Mutating a minibinder against a DUF309 protein

The target is a DUF309 domain-containing protein from Candidatus Kryptonia.

Target sequence: MSIDRFLKGVQEFNSELFFECHDTLEEIWNEERNPEIKKFYHGLIHIAVGFYHLTNLNFRGATSQLKKAIAKLNDYPEIYMNVKLSELLSEVKLWLEKIENTPPNENFNFENLPKIKLVDKNENR

Starting binder: QPFYETPEEEARSALRFVRNRLRRRGLPENPSLAVITEIINHEYRFLGEPPITEEEVAALEAVYRAQ

Predicted starting complex, target first:
């Protein structure tokens, strides 16, 4: 179980350390044997890489990765592995729309990037 | 069409992936062009992106060094 490393990945994402987040999650992904959980981590990695690209002004790379994240994660439950996943995906979809609808010659607003939110886990796991 | 929007951003992003992979694996940080390309393409396959050629990697390195 890599719960402590997963929380590190979440903290990295929520601190906008997206490259570090992707590295941490990829380590966890490599060790995971359950295909459903492995696909879940892969989807989160797509989100982290998508926002990494966005904050490096690579809008095409961001779009590509965020679409792959949505494709992988759309069928997961609202809450999965203690992540409020449908909330996160709703934010991802809004950011993807913002990227796709912003003309190339306009300033892009990078404020309020998504956060990964966790449920309180001790009572109801 | 290139994966990144500007040559400078592309160079920085791709070479950061390589540097971090080498550091995490305890390998020397002065790899050959072939090793750099392999590391990038392993990651690109994982991310579902088209592969990059050694010629394209060499161009990224030239852009990075010019900064």
């Amino acid at each position: 179980m890599s719960i402590d490393r997963f929380l590190k990945g979440v903290q990295e994402f929520n601190s906008e350390l997206f490259f570090e987040c992707h590295d941490t999650l990829e380590e966890i992904w490599n060790e995971e044997r359950n295909p459903e959980i492995k696909k879940f981590y892969h989807g989160l990695i797509h989100i982290a890489v998508g926002f990494y690209h966005l904050t490096n002004l690579n809008f095409r790379g961001a779009t590509s990765q965020l679409k792959k994240a949505i494709a992988k994660l759309n069928d997961y439950p609202e809450i999965y592995m203690n992540v409020k996943l449908s909330e996160l995906l709703s934010e991802v979809k809004l950011w993807l729309e913002k990227i796709e609808n912003t003309p190339p010659n306009e300033n892009f607003n990078f404020e309020n990037l998504p956060k990964i939110k966790l449920v309180d886990k001790n009572e109801n796991r | 069409q290139p994966f990144y929007e500007t040559p400078e951003e592309e160079a920085r992003s791709a070479l950061r992936f390589v540097r971090n992979r080498l550091r995490r694996r305890g390998l020397p940080e002065n790899p050959s062009l072939a090793v750099i390309t392999e590391i990038i393409n392993h990651e690109y396959r994982f991310l579902g992106e088209p592969p990059i050629t050694e010629e394209e990697v060499a161009a990224l390195e030239a852009v990075y060094r010019a900064q």

All structures and binding outcomes here are computed predictions, not measurements.

1. The binder mutations Pro2Ala and Arg21Tyr are together predicted to be helpful, and this variant becomes the working design. Loop position 2 only grazes target Arg60 with either side chain. In helix 1, Arg21 forms salt bridges with target Asp23 and Glu26, whereas Tyr21 has no lasting partner. Those bridges appear dispensable, but the contacts do not explain the gain.

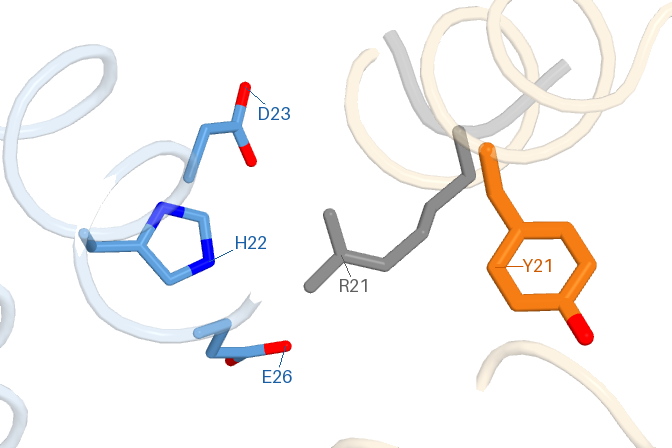
Arg21Tyr, with the old side chain in gray, the new one in orange, and target His22, Asp23 and Glu26 in blue. Only one of the repeated predictions is pictured each time, with dashes for its possible hydrogen bonds; some don't hold up in repeat predictions, and the text doesn't count them.

2. With Gln1Tyr, Leu47Asp and Glu49Lys, computed binding goes down sharply. The variant cannot be placed reliably on the target. In the working design, Leu47 of helix 2 rests against target Val49 and Gln65, and loop residue Glu49 pairs with target Lys68. A charge beside valine and a lysine facing lysine are both plausible costs.

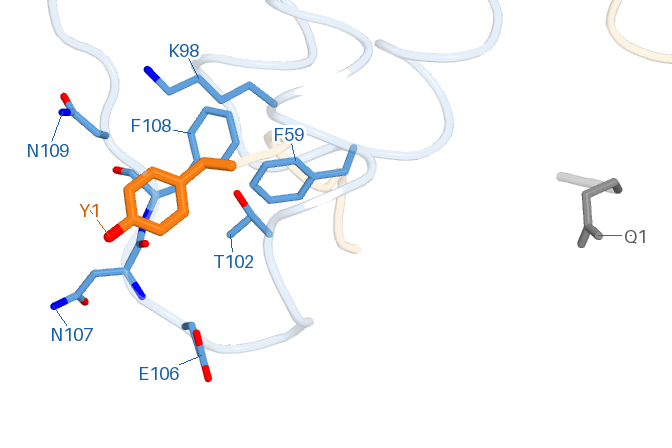
Gln1Tyr, overlaid on the earlier pose, with target residues including Phe59, Thr102 and Phe108.

3. Glu43Tyr, Leu47Phe and Leu60Ile are predicted to be harmful as a set. In helix 2, position 43 trades a hydrogen bond to target His22 for one to Glu26. Phe47 keeps the leucine's contacts and also reaches target His22, while position 60 in helix 3 stays off the interface. The larger rings may fit less comfortably despite their added contacts.

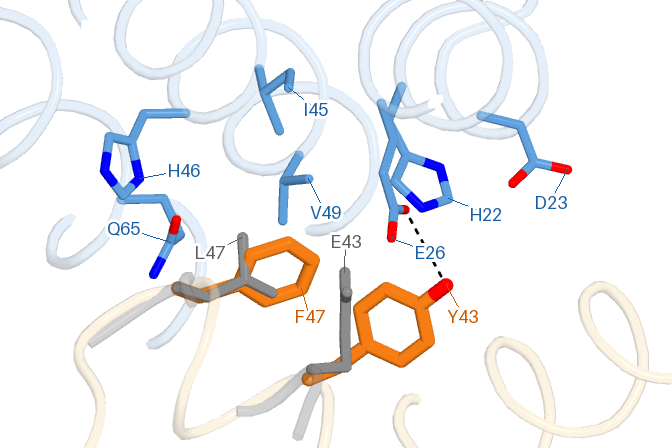
Leu47Phe and Glu43Tyr, with target His22, Glu26, Val49 and Gln65.

4. Leu47His alone sends computed binding down. The histidine still touches target Gln65 but loses Val49, and its backbone hydrogen bond moves from target Gln65 to Lys68. Nearby, binder Glu43 switches from target His22 to His53. A polar ring is probably a poor substitute for an aliphatic side chain against valine.

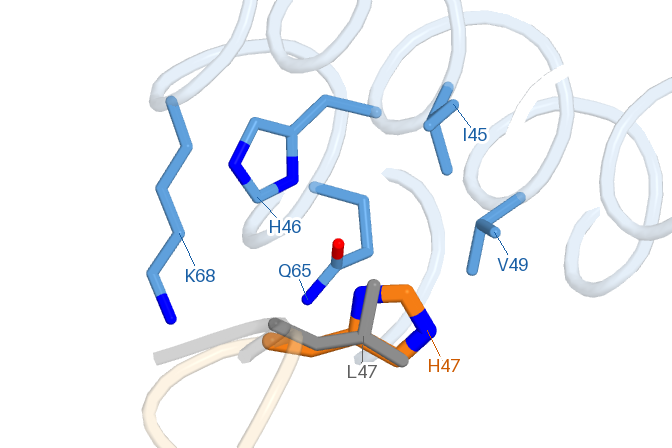
Leu47His, with target Val49, Gln65 and Lys68.

5. The combination of Phe3Thr, Phe17Thr and Glu43His is predicted to be very harmful. No dependable pose emerges. In the working design, loop residue Phe3 lies against target His53 and Gly61, and Phe17 in helix 1 meets target Phe19 and His22. Small threonines would likely leave both patches poorly covered, and Glu43's hydrogen bond to target His22 is also at risk.

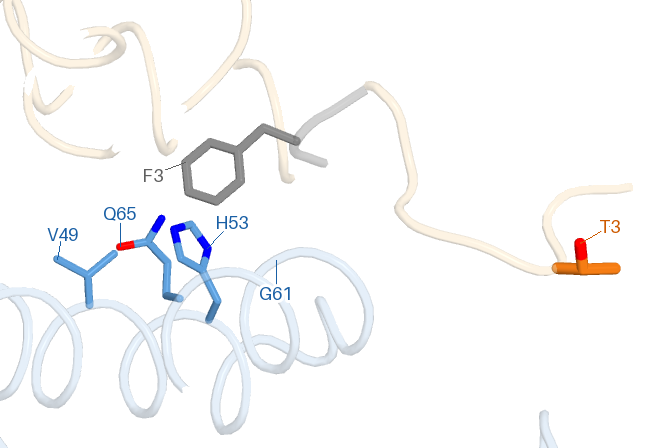
Phe3Thr, overlaid on the earlier pose, with target Val49, His53, Gly61 and Gln65.

6. Computed binding goes down with Phe3Leu, Arg16Ala and Glu43Leu. Position 3 leaves target His53 and Gly61 for Thr102 and Pro104, suggesting that leucine cannot hold the ring's site. Leu43 merely brushes target His22, without the hydrogen bond. Position 16 in helix 1 is marginal to the interface before and after.

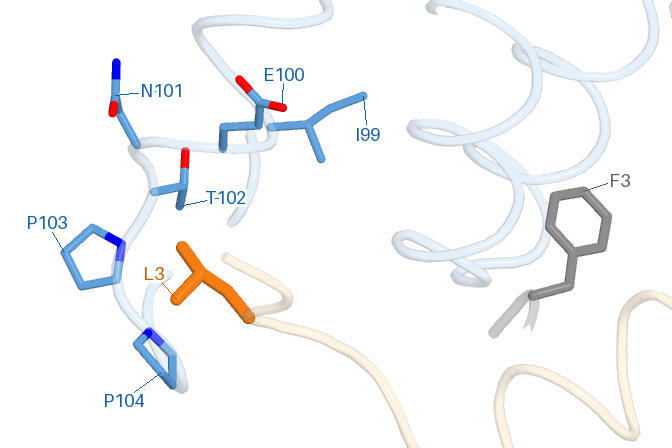
Phe3Leu, with the old binder overlaid on the new pose near target Thr102 and Pro104.

7. Arg16Glu, Phe46Met and Leu47Ile send computed binding up, and all three enter the working design. In helix 2, Met46 preserves the packing against target Glu26, Trp29, His42 and Ile45, and Ile47 preserves that against target Val49 and Gln65. Both retain their backbone hydrogen bonds, while Glu16 has no stable contact. Elsewhere, binder Glu9 reaches target Asn58 and binder His42 hydrogen-bonds to target Glu26, but binder Glu49 releases target Ser64, Gln65 and Lys68. Helix 2 may sit better, though this variant cannot apportion the credit.

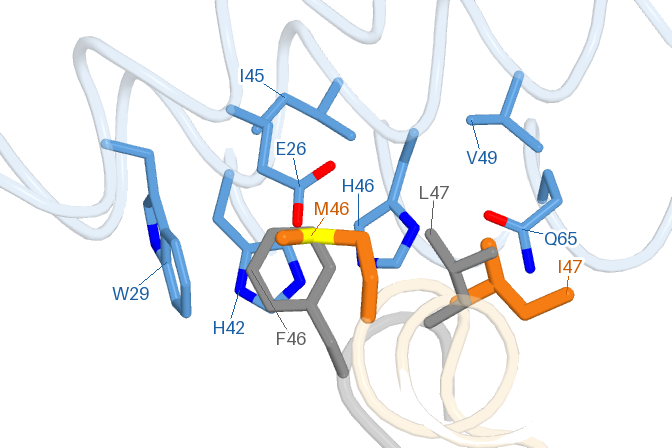
Phe46Met and Leu47Ile, with target Trp29, His42, Ile45, Val49 and Gln65.

8. Gln1Asp, Ser13Asp and His42Asn are predicted to be strongly harmful. The model finds no trustworthy pose. Beforehand, Gln1 touches target Arg60, Ser13 skims target His53, and binder His42 bonds to target Glu26. Losing that bond, or bringing a charge to the interface at position 13, could contribute.

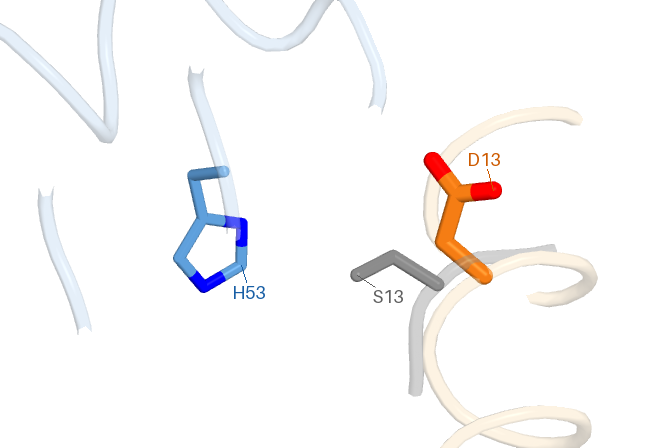
Ser13Asp, overlaid on the earlier pose, with target His53.

9. For Glu5Leu, Tyr21His and Glu43Met, computed binding goes far down. The binder's placement becomes uncertain. Methionine cannot reproduce Glu43's hydrogen bond to target His22, and Leu5 removes a negative charge beside target Arg60. Either may matter more than replacing Tyr21, which hardly reaches target Phe19.

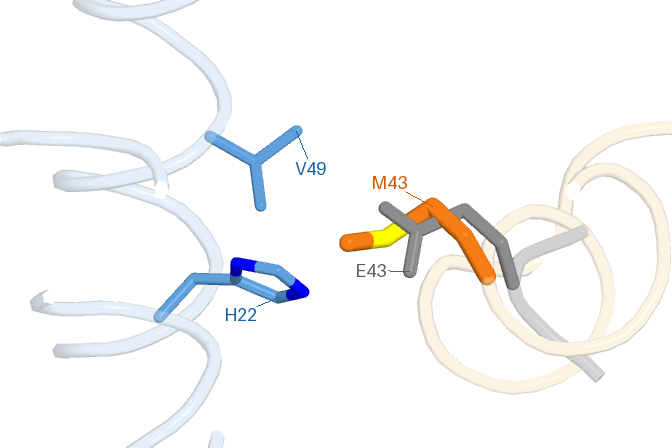
Glu43Met, with target His22 and Val49.

10. A variant carrying Asn20Glu, Met46Phe and Thr53Ser is predicted to be very harmful. It has no reliable pose. Asn20 in helix 1 ordinarily lies against target Phe19, and a glutamate there might be repelled by the target's neighboring Glu20. Restoring Phe46 could also disturb the fit, although earlier designs accommodate it. Thr53 has no persistent contact to lose.

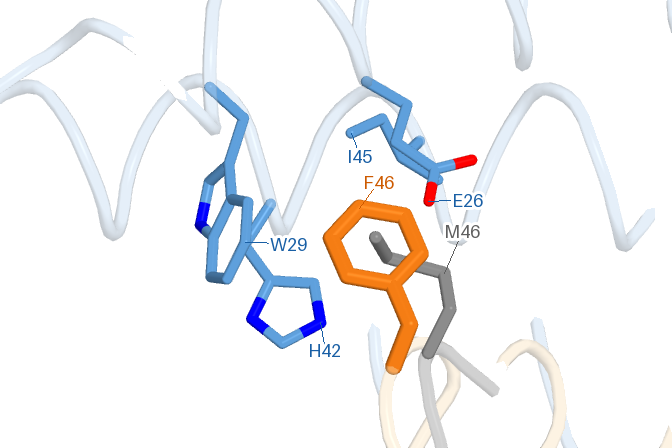
Met46Phe, with target Glu26, Trp29, His42 and Ile45.

11. Computed binding drops steeply with Phe3Met, Asn20Gln and Glu43Ala. The complex is too uncertain to assign new contacts. The mutations remove the ring that meets target His53, Gly61, Ser64 and Gln65, lengthen the amide beside target Phe19, and delete the carboxylate bonded to target His22. Their effects cannot be separated.

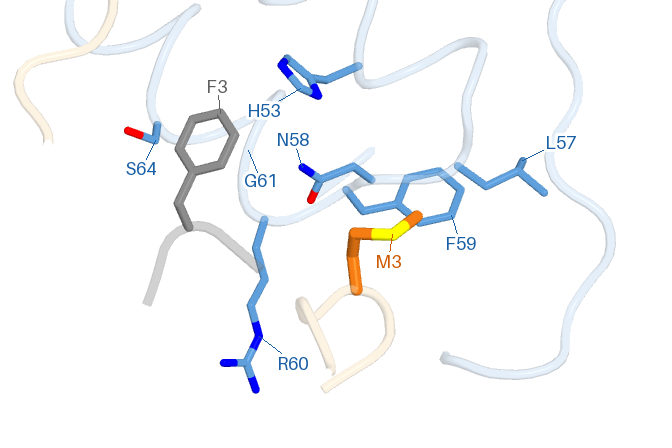
Phe3Met, overlaid on the earlier pose, with target His53, Asn58, Gly61 and Ser64.

12. Together, Glu5Phe, Glu9Gln and Asn20Arg are predicted to be highly harmful. Phe5 settles against target Leu57 and Asn58, Gln9 gives up target Asn58, and Arg20 adds a salt bridge to target Glu20. However, the pose shifts, and binder Phe3 loses both target His53 and its backbone hydrogen bond with Gly61. The new contacts seem not to repay that displacement.

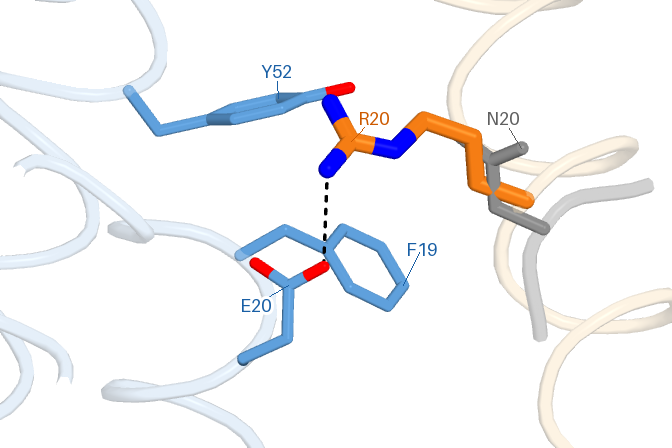
Asn20Arg, with target Phe19, Glu20 and Tyr52.

13. With Phe3Tyr alone, computed binding goes down. Tyrosine keeps the ring's contacts and adds a hydrogen bond to target His53, but binder Tyr4 loses its packing on that histidine. The hydroxyl may crowd the site or cost more to bury than its bond returns.

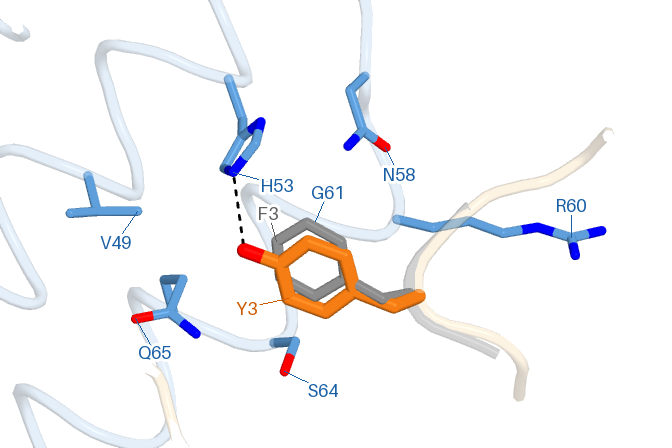
Phe3Tyr, with target His53, Gly61, Ser64 and Gln65.

14. The single reversion Ile47Leu is predicted to be very harmful. Both isomers touch target Val49 and Gln65 and make the same backbone hydrogen bond, and only binder Gln1's contact with target Arg60 disappears. The contacts do not explain so large a drop, but the result supports a contribution from Ile47 in variant 7, perhaps through its branched shape.

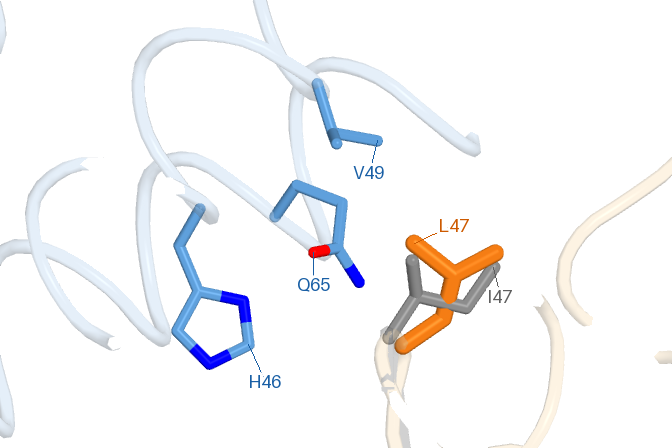
Ile47Leu, with target His46, Val49 and Gln65.

15. Met46Leu is predicted to be helpful and joins the working design. Leucine stays against target Glu26, Trp29 and Ile45, and keeps the backbone hydrogen bond to target His42 while no longer packing on it. With no contact gained, one possible reason is that leucine has less flexibility to surrender than methionine.

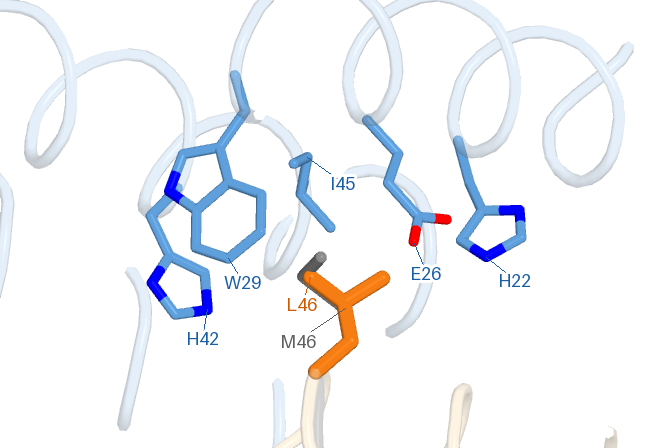
Met46Leu, with target Glu26, Trp29, His42 and Ile45.

16. Glu5Leu and Phe17Ile take computed binding far down. No pose is convincing. Isoleucine may fail to replace a flat ring against target Phe19 and His22. Glu5Leu, beside target Arg60, also appears in the poorly performing variant 9, so neither mutation can be blamed alone.

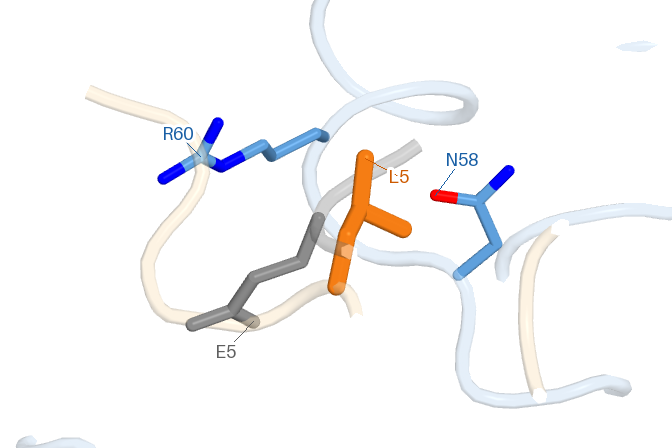
Glu5Leu, overlaid on the earlier pose, with target Asn58 and Arg60.

17. Glu16Leu, Asn20His and Ile47Leu are predicted to be strongly harmful. Position 16 remains out of contact, and the other two keep their partners. Binder Glu5 gains a salt bridge to target Arg60, but binder Arg24 approaches the like-charged target Lys8, and binder His42 stops packing against target Glu26. Given variant 14, Ile47Leu could account for much of the loss.

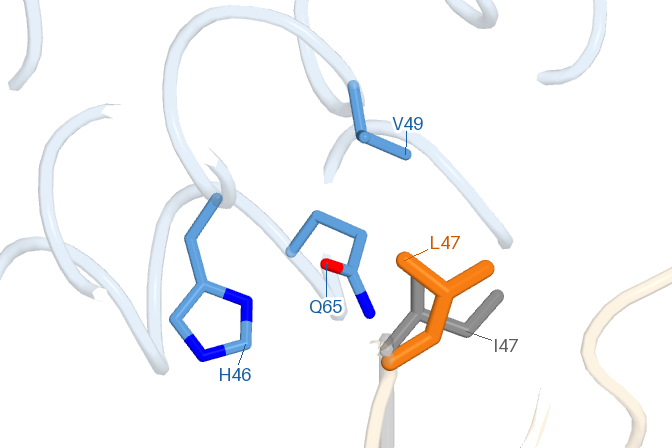
Ile47Leu in this combination, with target His46, Val49 and Gln65.

The best design overall is variant 15, which carries Pro2Ala, Arg16Glu, Arg21Tyr, Phe46Leu and Leu47Ile. Its predicted binding is far better than the starting binder's, and its interface is modeled with confidence.

Final binder: QAFYETPEEEARSALEFVRNYLRRRGLPENPSLAVITEIINHEYRLIGEPPITEEEVAALEAVYRAQ

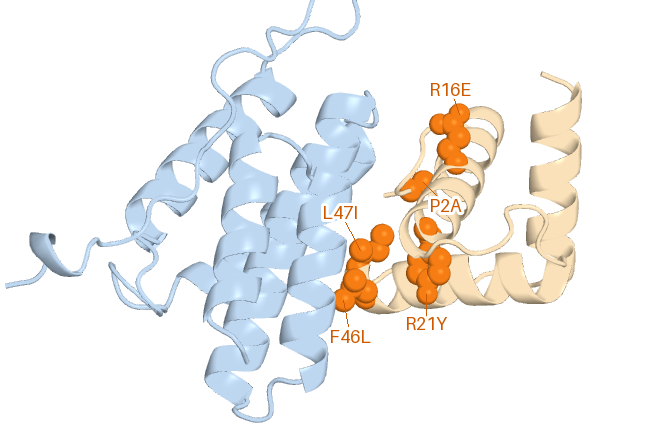
The final complex, with the target in pale blue, the binder in pale orange, and side chains that differ from the start as orange spheres.

The predictions favor an aliphatic pair on binder helix 2. At position 46, against target Trp29 and Ile45, leucine outperforms methionine. At position 47, against target Val49 and Gln65, isoleucine outperforms leucine, which outperforms histidine. They also favor Phe3 against target His53 and Gly61, where even tyrosine does worse.

With less certainty, since these positions change only in combinations, they favor keeping aromatic Phe17 and small, neutral Asn20 against target Phe19, Glu5 beside target Arg60, and the hydrogen bonds from binder His42 and Glu43 to target Glu26 and His22, respectively. They argue against polar side chains at position 47, removing the rings at positions 3 and 17, and gaining a salt bridge or hydrogen bond at the expense of existing packing.